Mutations in a nanobody designed against an actinomycete GNAT family protein

The starting design was a 112-residue nanobody (VHH), modelled with all three CDR loops and part of its framework against a GNAT family protein from Actinomycetes. All structures and outcomes were computed, and none was measured in a laboratory.

Target sequence: MAPITVRPIHADEWERVRELRLRAVQDPVAAMAFVDSVEHTTALPDMFWRDRAAGGSDDAGDAATARQFITEDGSGTWIGTATGLRERAGDDDFEGRPVHVDGCAVVGVYVAPEHRGHGVVGALVDAIGAWAAAPVRLTVHARNARAIRGYEKAGFTVVGDEFPGTLGPTLDMRRS

Starting nanobody: EVQLVESGGGLVQAGGSLRLSCVASGIRLSRLGSAWYRQPPGNERDWVATIEYIFTYYADSVKGRFTVSRDNAKNTLYLQMNSLEPEDTATYYCWDGYYDIWGQGTLVTVSS

A model of the two together, with the target as the first chain:
């Protein structure tokens, strides 16, 4: 069994961040998690990727509002990613809904097809929760049964009612 | 029907300010990614600014002068353009990442 490590990205890894996004946008199972086409993603300049990587990196400091985590196999290949976004009571979340308690949203979840079902999501969410020192939540399309089951295995439960999100009927899931 | 409609362009003196708006209908502008691009006369369309979730990103040529924002209640993307320069003259387009669609554009002309 190849070891899997979980860590935040570094700002200088922006090329690898771009490459992983390109893999994710081409994967039909992952398409709902990533808002881009291959054409648009390849057209973004290096500066965009440098800034995006820096903002989600360990170089941004522990008080930063975001942190992107990746998983590596034993060869250093990136096999999964997820990003934590800090949430503050009194602000709106990224769907425009009020945030009532401080917490952390998990977004941008991608796991390479050959590594799905092997605890990668759970490891990423554990790292995000530790970084945020806060409960974690995510949103998922209400009819994406596969994703919901995967998040349930990672310790999430559905909370509250469906709401109309960007991609249609959407559920919150939370892990304490 | 899904569309994006830009407005707020016009003629402005160098050093001035404008605020562009992009109103979406048929979709919700959301967390996923929205951007402004511009096409200077006779040139290719260039990236200007992106908002993704709660993060904003800017081309070097506009950093510190332009601010992208989103009003989810009004389903509107904004671009506040300050300290305008003649080189900012272009047709400005908004873009929605989920539907991969563009607005019709709004012309900004910055005179010397």
């Amino acid at each position: 069994m190849a070891p899997i490590t979980v860590r935040p990205i570094h700002a200088d890894e922006w090329e690898r961040v771009r490459e992983l996004r390109l893999r994710a946008v081409q994967d039909p199972v992952a398409a709902m998690a990533f808002v881009d086409s291959v054409e648009h993603t390849t057209a973004l300049p290096d500066m965009f990727w440098r800034d995006r990587a820096a903002g989600g990196s360990d170089d941004a400091g522990d008080a930063a509002t975001a942190r992107q985590f990746i998983t590596e196999d034993g060869s250093g290949t990136w096999i999964g990613t997820a990003t934590g976004l800090r949430e503050r009571a009194g602000d709106d979340d990224f769907e425009g809904r009020p945030v009532h308690v401080d917490g952390c949203a998990v977004v941008g979840v991608y796991v390479a097809p050959e590594h799905r079902g092997h605890g990668v999501v759970g490891a990423l969410v554990d790292a995000i929760g530790a970084w945020a020192a806060a409960p974690v939540r995510l949103t998922v399309h209400a009819r994406n049964a596969r994703a919901i089951r995967g998040y349930e295995k990672a310790g999430f439960t559905v909370v509250g009612d469906e709401f109309p999100g960007t991609l249609g009927p959407t559920l919150d899931m939370r892990r304490s | 029907e899904v569309q994006l409609v830009e407005s707020g362009g016009g003629l402005v003196q160098a050093g001035g300010s404008l605020r562009l708006s992009c109103v979406a209908s048929g979709i919700r502008l959301s967390r996923l990614g929205s951007a402004w691009y511009r096409q200077p006369p006779g040139n290719e369309r260039d990236w200007v600014a992106t908002i993704e979730y709660i993060f904003t990103y800017y081309a070097d040529s506009v950093k510190g002068r332009f601010t992208v924002s989103r009003d989810n209640a009004k389903n509107t993307l904004y671009l506040q353009m300050n300290s305008l320069e003649p080189e900012d003259t272009a047709t400005y387009y908004c873009w929605d990442g989920y539907y991969d669609i563009w607005g019709q554009g709004t012309l900004v002309t910055v005179s010397s």

Residues are numbered sequentially along each chain, not by an antibody scheme. CDR1 lay against target loops bearing Val35, Phe94 and Thr166, and CDR3 reached target His40 and Leu167. In CDR2, Glu52 formed salt bridges with target Arg21 and Arg52, while aromatic side chains met target Phe48, Leu85 and Phe94. The framework covered the region around target Phe48.

The first mutant, Gly33→Leu, replaced a CDR1 glycine that only grazed target Val35. It was computed to be favorable and became the running best. The leucine rested against target Val35 and Asp36, and binder Tyr37 gained contact with target His40. The added side chain probably filled space that glycine had left empty.

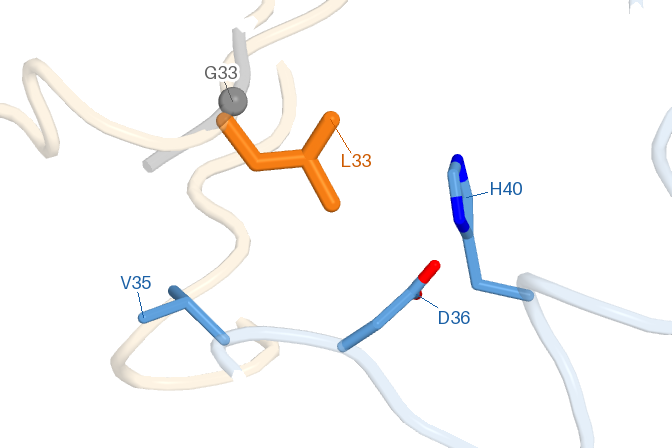
Gly33→Leu with target Val35, Asp36 and His40; close-ups show the old side chain in gray, the new one in orange and target residues in blue. These views use one predicted model apiece and draw its polar contacts as dashes; the description keeps to bonds found in a majority of the models.

Tyr53→Phe removed the hydroxyl from a CDR2 ring seated among target Leu85, Phe94 and Val107. The change was computed to be neutral and was not kept. Phenylalanine touched the same residues, suggesting that the hydroxyl added little in this hydrophobic patch.

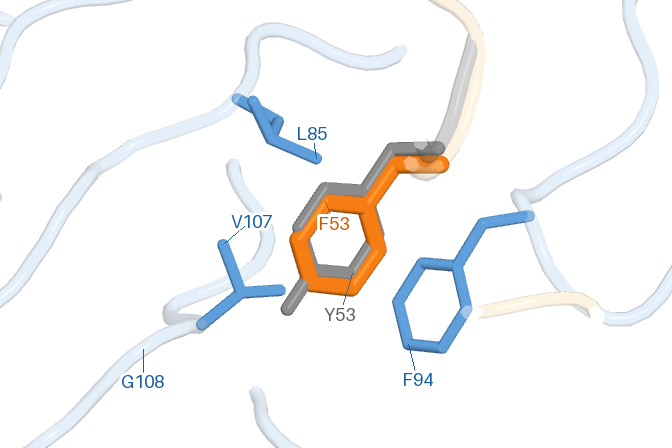
Tyr53→Phe with target Leu85, Phe94 and Val107.

Ser30→Arg/Tyr53→Lys changed that same tyrosine along with a CDR1 serine in light contact with target Val35 and Thr166. The pair was computed to be strongly unfavorable. The nanobody could no longer be placed reliably, so no new contacts could be assigned. Burying a lysine among hydrophobic residues was a plausible cost, although the arginine may also have contributed.

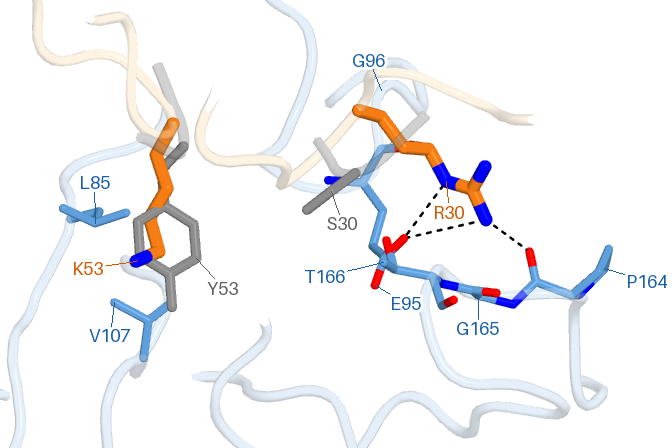
Ser30→Arg/Tyr53→Lys with target Leu85, Glu95, Val107 and Thr166.

Tyr57→Gly removed a CDR2 side chain that lay across Phe48, Asp51 and Arg52 of a target helix. It was computed to be neutral, and the running best stood. Glycine retained only a faint contact with target Asp51. New contacts from binder Arg28 and Ser30 to target Thr166 may have compensated, but other CDR1 contacts were lost, leaving the tolerance largely unexplained.

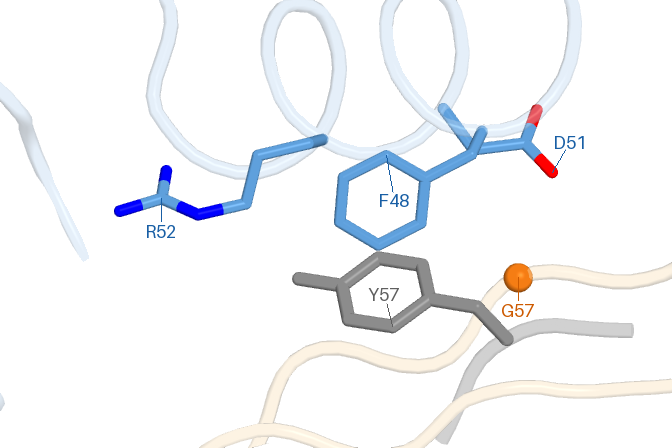
Tyr57→Gly with target Phe48, Asp51 and Arg52.

Tyr57→Phe/Tyr99→Asn altered the same helix-facing ring and a CDR3 tyrosine with no consistent target contact. This mutant was computed to be favorable, and both mutations joined Leu33 in the running best. Phe57 kept the partners of the tyrosine, Asn99 found none, and binder Arg28 settled against target Pro164. Losing the hydroxyl at position 57 may have made the ring easier to bury, but neither mutation was tested alone.

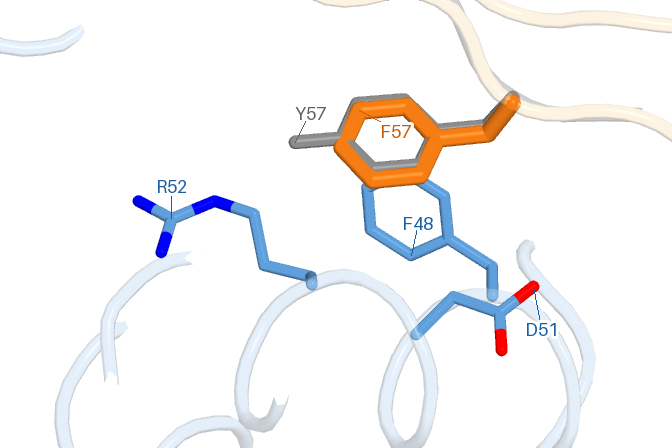
Tyr57→Phe with target Phe48, Asp51 and Arg52.

Phe55→Val shortened a CDR2 residue that leaned on target Ala66 and Leu85. The effect was computed to be neutral, so Phe55 stayed. Valine only skimmed target Thr65, Ala66 and Leu85, while CDR1 exchanged some hydrogen bonds for others. A full ring seemed dispensable at this position.

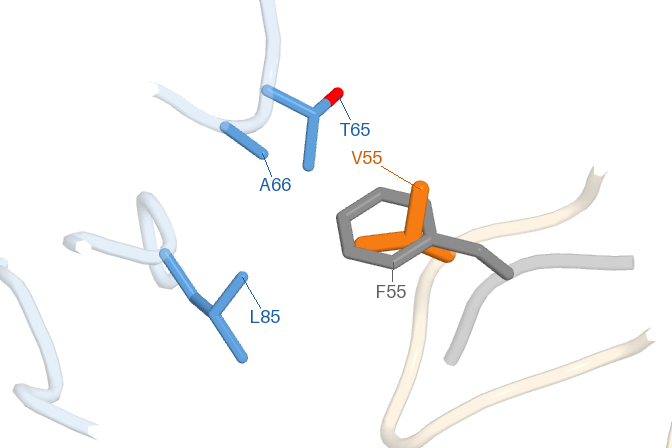
Phe55→Val with target Thr65, Ala66 and Leu85.

Asp100→Arg reversed the charge of a CDR3 residue lying against target Glu39. It was computed to make no appreciable difference and was set aside. Arginine hydrogen-bonded to the backbone of target Val35 and Asp36 and touched Ser37. These gains may have been offset in CDR1, where Ser30 lost hydrogen bonds to target Glu95 and Thr166.

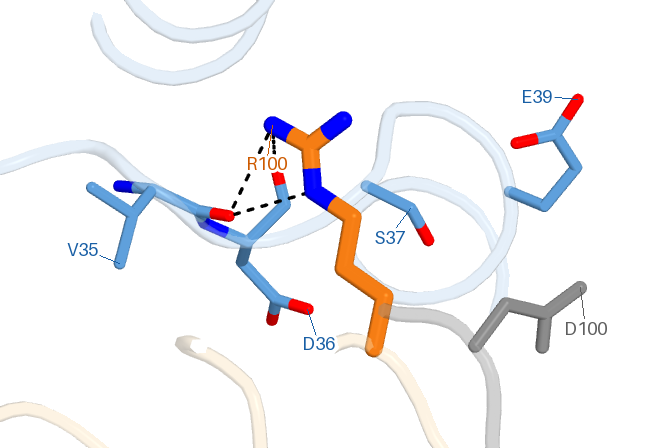
Asp100→Arg with target Val35, Asp36, Ser37 and Glu39.

Leu33→Glu/Phe55→Ser replaced the leucine, which by then rested on target His40, and the ring beside target Ala66 and Leu85. The combination was computed to be strongly unfavorable. Glu33 formed a salt bridge with target Arg21 but sat close to the negatively charged target Asp36, and Ser55 made no lasting contact. Charge repulsion, lost hydrophobic contact or both probably outweighed the new bridge.

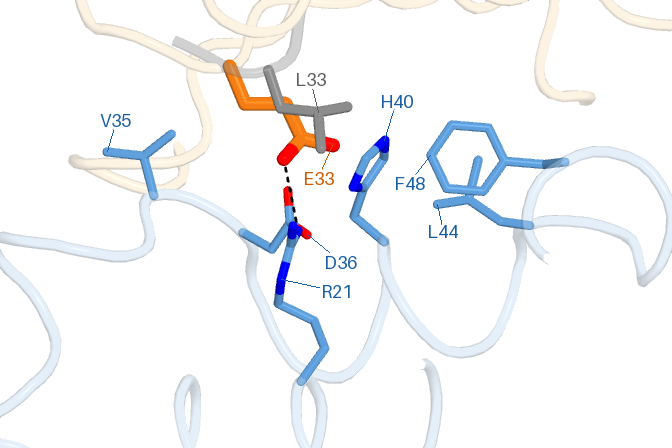
Leu33→Glu with target Arg21, Asp36 and His40.

Tyr53→Val/Ile54→Thr changed neighbors in CDR2, the first touching target Leu85, Phe94 and Val107, and the second Phe94. This mutant was computed to be highly unfavorable. Valine reached only Leu85, and threonine had no stable partner. With neither position covering target Phe94, the smaller side chains apparently left the hydrophobic patch underfilled.

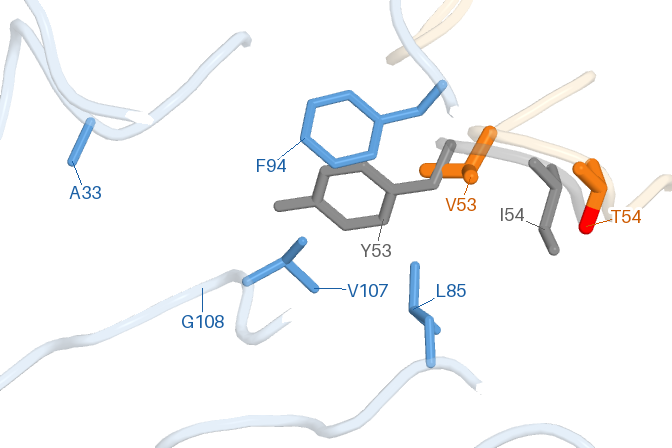
Tyr53→Val/Ile54→Thr with target Leu85, Phe94 and Val107.

Ser34→Phe/Phe57→Asp altered a CDR1 serine without regular target contact and the ring spanning target Phe48, Asp51 and Arg52. It was computed to be strongly unfavorable. Asp57 made a salt bridge with target Arg52 but lay near the like charge of Asp51, while binder Phe34 did not engage the target. Repulsion at the helix could have been responsible, as could strain from the added bulk within the nanobody.

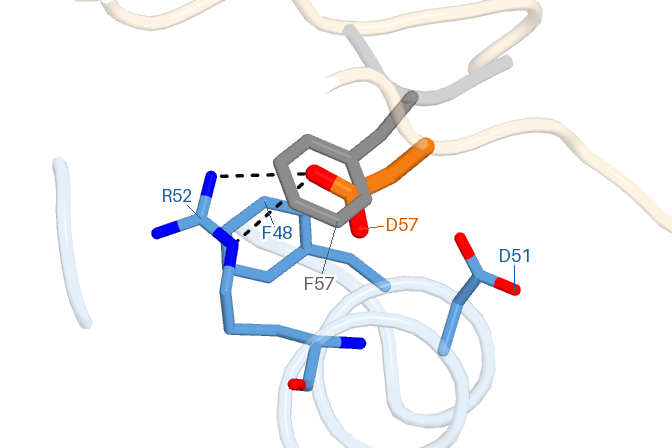
Phe57→Asp with target Phe48, Asp51 and Arg52.

Tyr98→Ala trimmed a CDR3 side chain that contacted target Val35, Asp36 and Leu167. The mutation was computed to be neutral, leaving the running best unchanged. Alanine merely brushed target Val35, Thr166 and Leu167. Binder Leu32 and Leu33 gained contact with target Phe94 and Val35, respectively, perhaps making up for the missing ring.

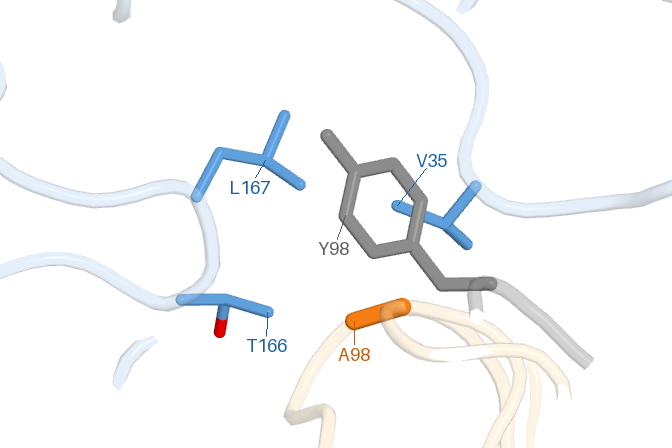
Tyr98→Ala with target Val35, Thr166 and Leu167, the old binder overlaid on the new pose.

Tyr53→Phe/Phe57→His exchanged the rings facing the target's Leu85 patch and its Phe48 helix. Together they were computed to be highly unfavorable. Both new rings kept the old partners, so their contacts did not explain the result. Because Tyr53→Phe had been neutral in an earlier background, the more polar histidine, or the combination, was the likelier cause.

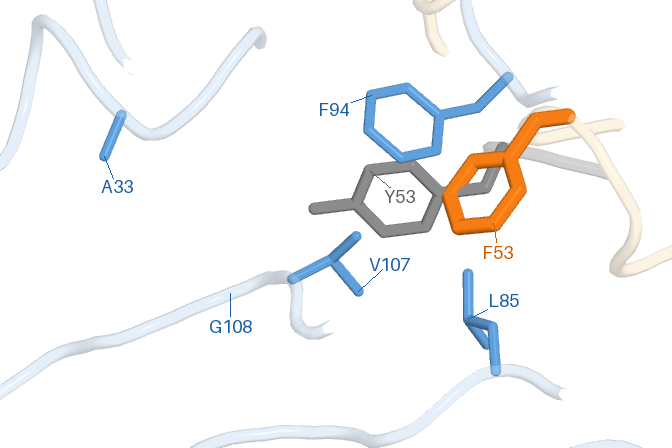
Tyr53→Phe with target Ala33, Leu85, Phe94 and Val107.

Leu33→Tyr/Trp95→Ile replaced CDR1 and CDR3 residues that both touched target His40, with the tryptophan also reaching Ala43. The pair was computed to be neutral and was not carried forward. Tyr33 spread across target Val35, Asp36, Leu44 and Phe48, whereas Ile95 kept only His40. Growth at one site may have balanced shrinkage at the other.

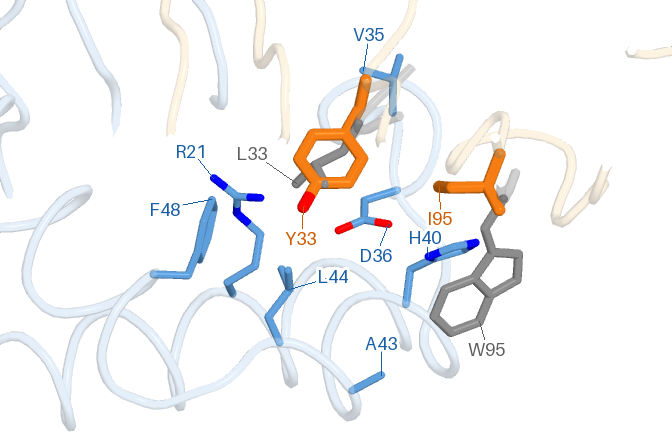
Leu33→Tyr/Trp95→Ile with target Val35, Asp36, His40, Leu44 and Phe48.

Arg31→Asn/Tyr53→Ile changed the tyrosine in the hydrophobic patch and a CDR1 arginine that lay along target Val35, Phe94, Glu95 and Thr166 and hydrogen-bonded to Thr139. The mutant was computed to be unfavorable. Asn31 hydrogen-bonded to target Glu95 and Thr166 but lost the other partners, and Ile53 held target Phe94 and Val107 without Leu85. Shorter reach at either position could have accounted for the decline.

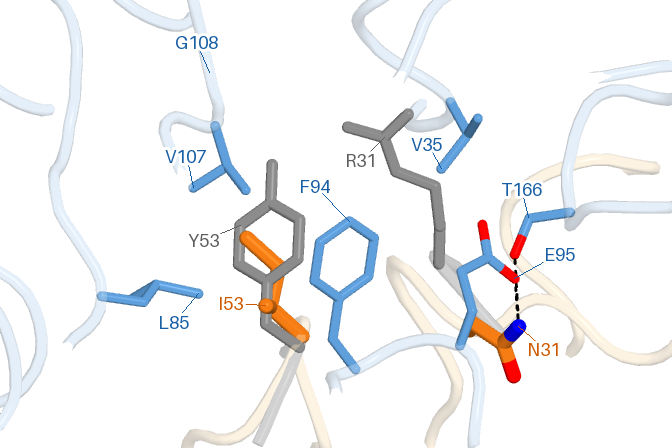
Arg31→Asn/Tyr53→Ile with target Leu85, Phe94, Glu95, Val107 and Thr166.

Gly97→Glu/Asp100→Lys modified CDR3, where the glycine backbone hydrogen-bonded to target Ser37 and the aspartate met target Glu39. It was computed to be unfavorable. Glu97 hydrogen-bonded to target His40 and the Ser37 backbone, and Lys100 to the backbone of target Val35. However, Glu97 also approached target Asp36. Since a positive charge at position 100 had been tolerated, this repulsion was the more plausible cause.

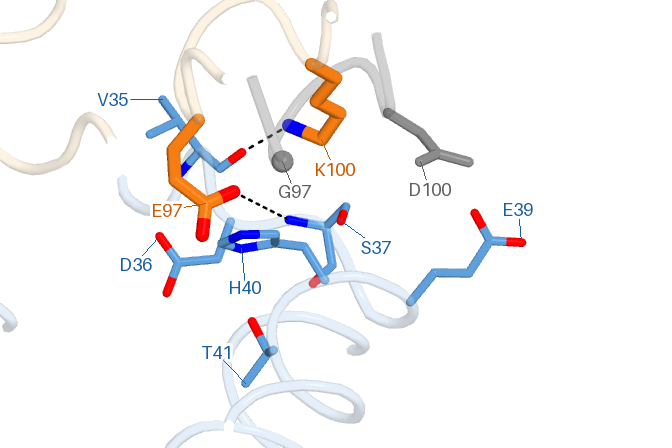
Gly97→Glu/Asp100→Lys with target Val35, Asp36, Ser37, Glu39 and His40.

Leu32→Ile/Tyr98→Ala reshaped a CDR1 residue touching target Val35 and Thr166 and removed the ring beside target Val35, Asp36 and Leu167. The pair was computed to be favorable and was kept. Ile32 added target Phe94 to its partners, while Ala98 made only glancing contacts. In the framework, Tyr37 gained a hydrogen bond to target His40, and Arg70 gained one to the backbone of target Phe94. As Tyr98→Ala alone had been neutral, the benefit probably came from the fit of isoleucine, by itself or aided by the smaller alanine.

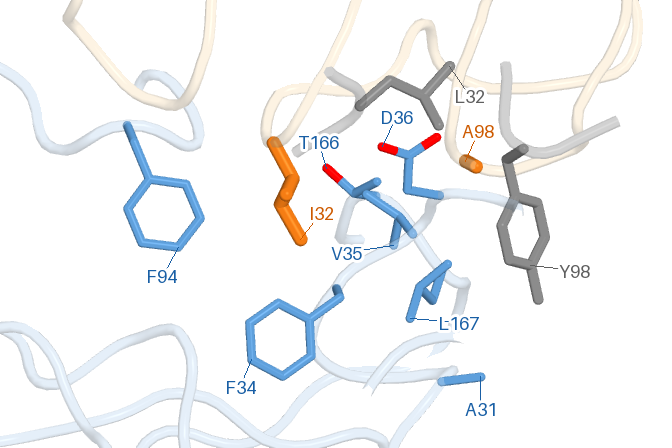
Leu32→Ile/Tyr98→Ala with target Val35, Phe94, Thr166 and Leu167.

The best design overall carried Leu32→Ile/Gly33→Leu/Tyr57→Phe/Tyr98→Ala/Tyr99→Asn. It was computed to be far more favorable than the start, and its interface was predicted with confidence.

Final nanobody: EVQLVESGGGLVQAGGSLRLSCVASGIRLSRILSAWYRQPPGNERDWVATIEYIFTFYADSVKGRFTVSRDNAKNTLYLQMNSLEPEDTATYYCWDGANDIWGQGTLVTVSS

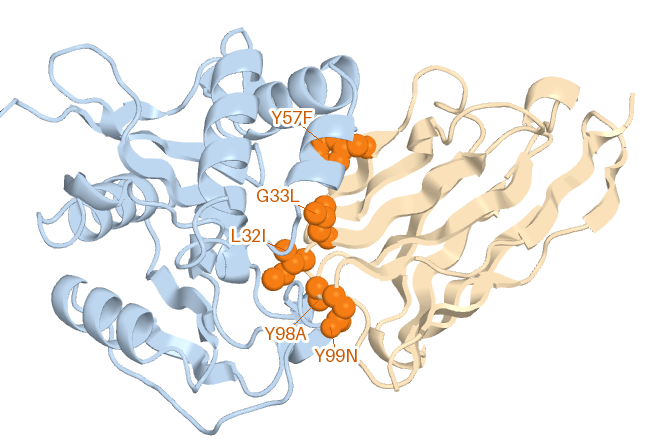
The whole final complex, with the target in pale blue, the binder in pale orange and side chains that differ from the start as orange spheres.

For this target, the predictions favored hydrophobic coverage from CDR1 and CDR2. They preferred Ile32 against target Val35 and Phe94, a large uncharged residue at binder position 33, and an aromatic ring at position 53, beside Ile54, to span target Leu85, Phe94 and Val107. Phenylalanine suited binder position 57, although the rings at 55, 57 and 98 could each be removed singly at little computed cost. The modelled interface also rested on binder Arg31 along target Phe94 and Glu95, and on untested contacts: binder Trp47 against target Phe48, and salt bridges from binder Glu52 to target Arg21 and Arg52 and from binder Lys63 to target Asp51.

The predictions disfavored mutants with a nonaromatic residue at binder position 53, aspartate or histidine at 57, or glutamate at 33 or 97 near target Asp36, though each of these warnings came from a double mutant. New salt bridges and hydrogen bonds did not rescue designs that also placed an acidic side chain beside a target aspartate.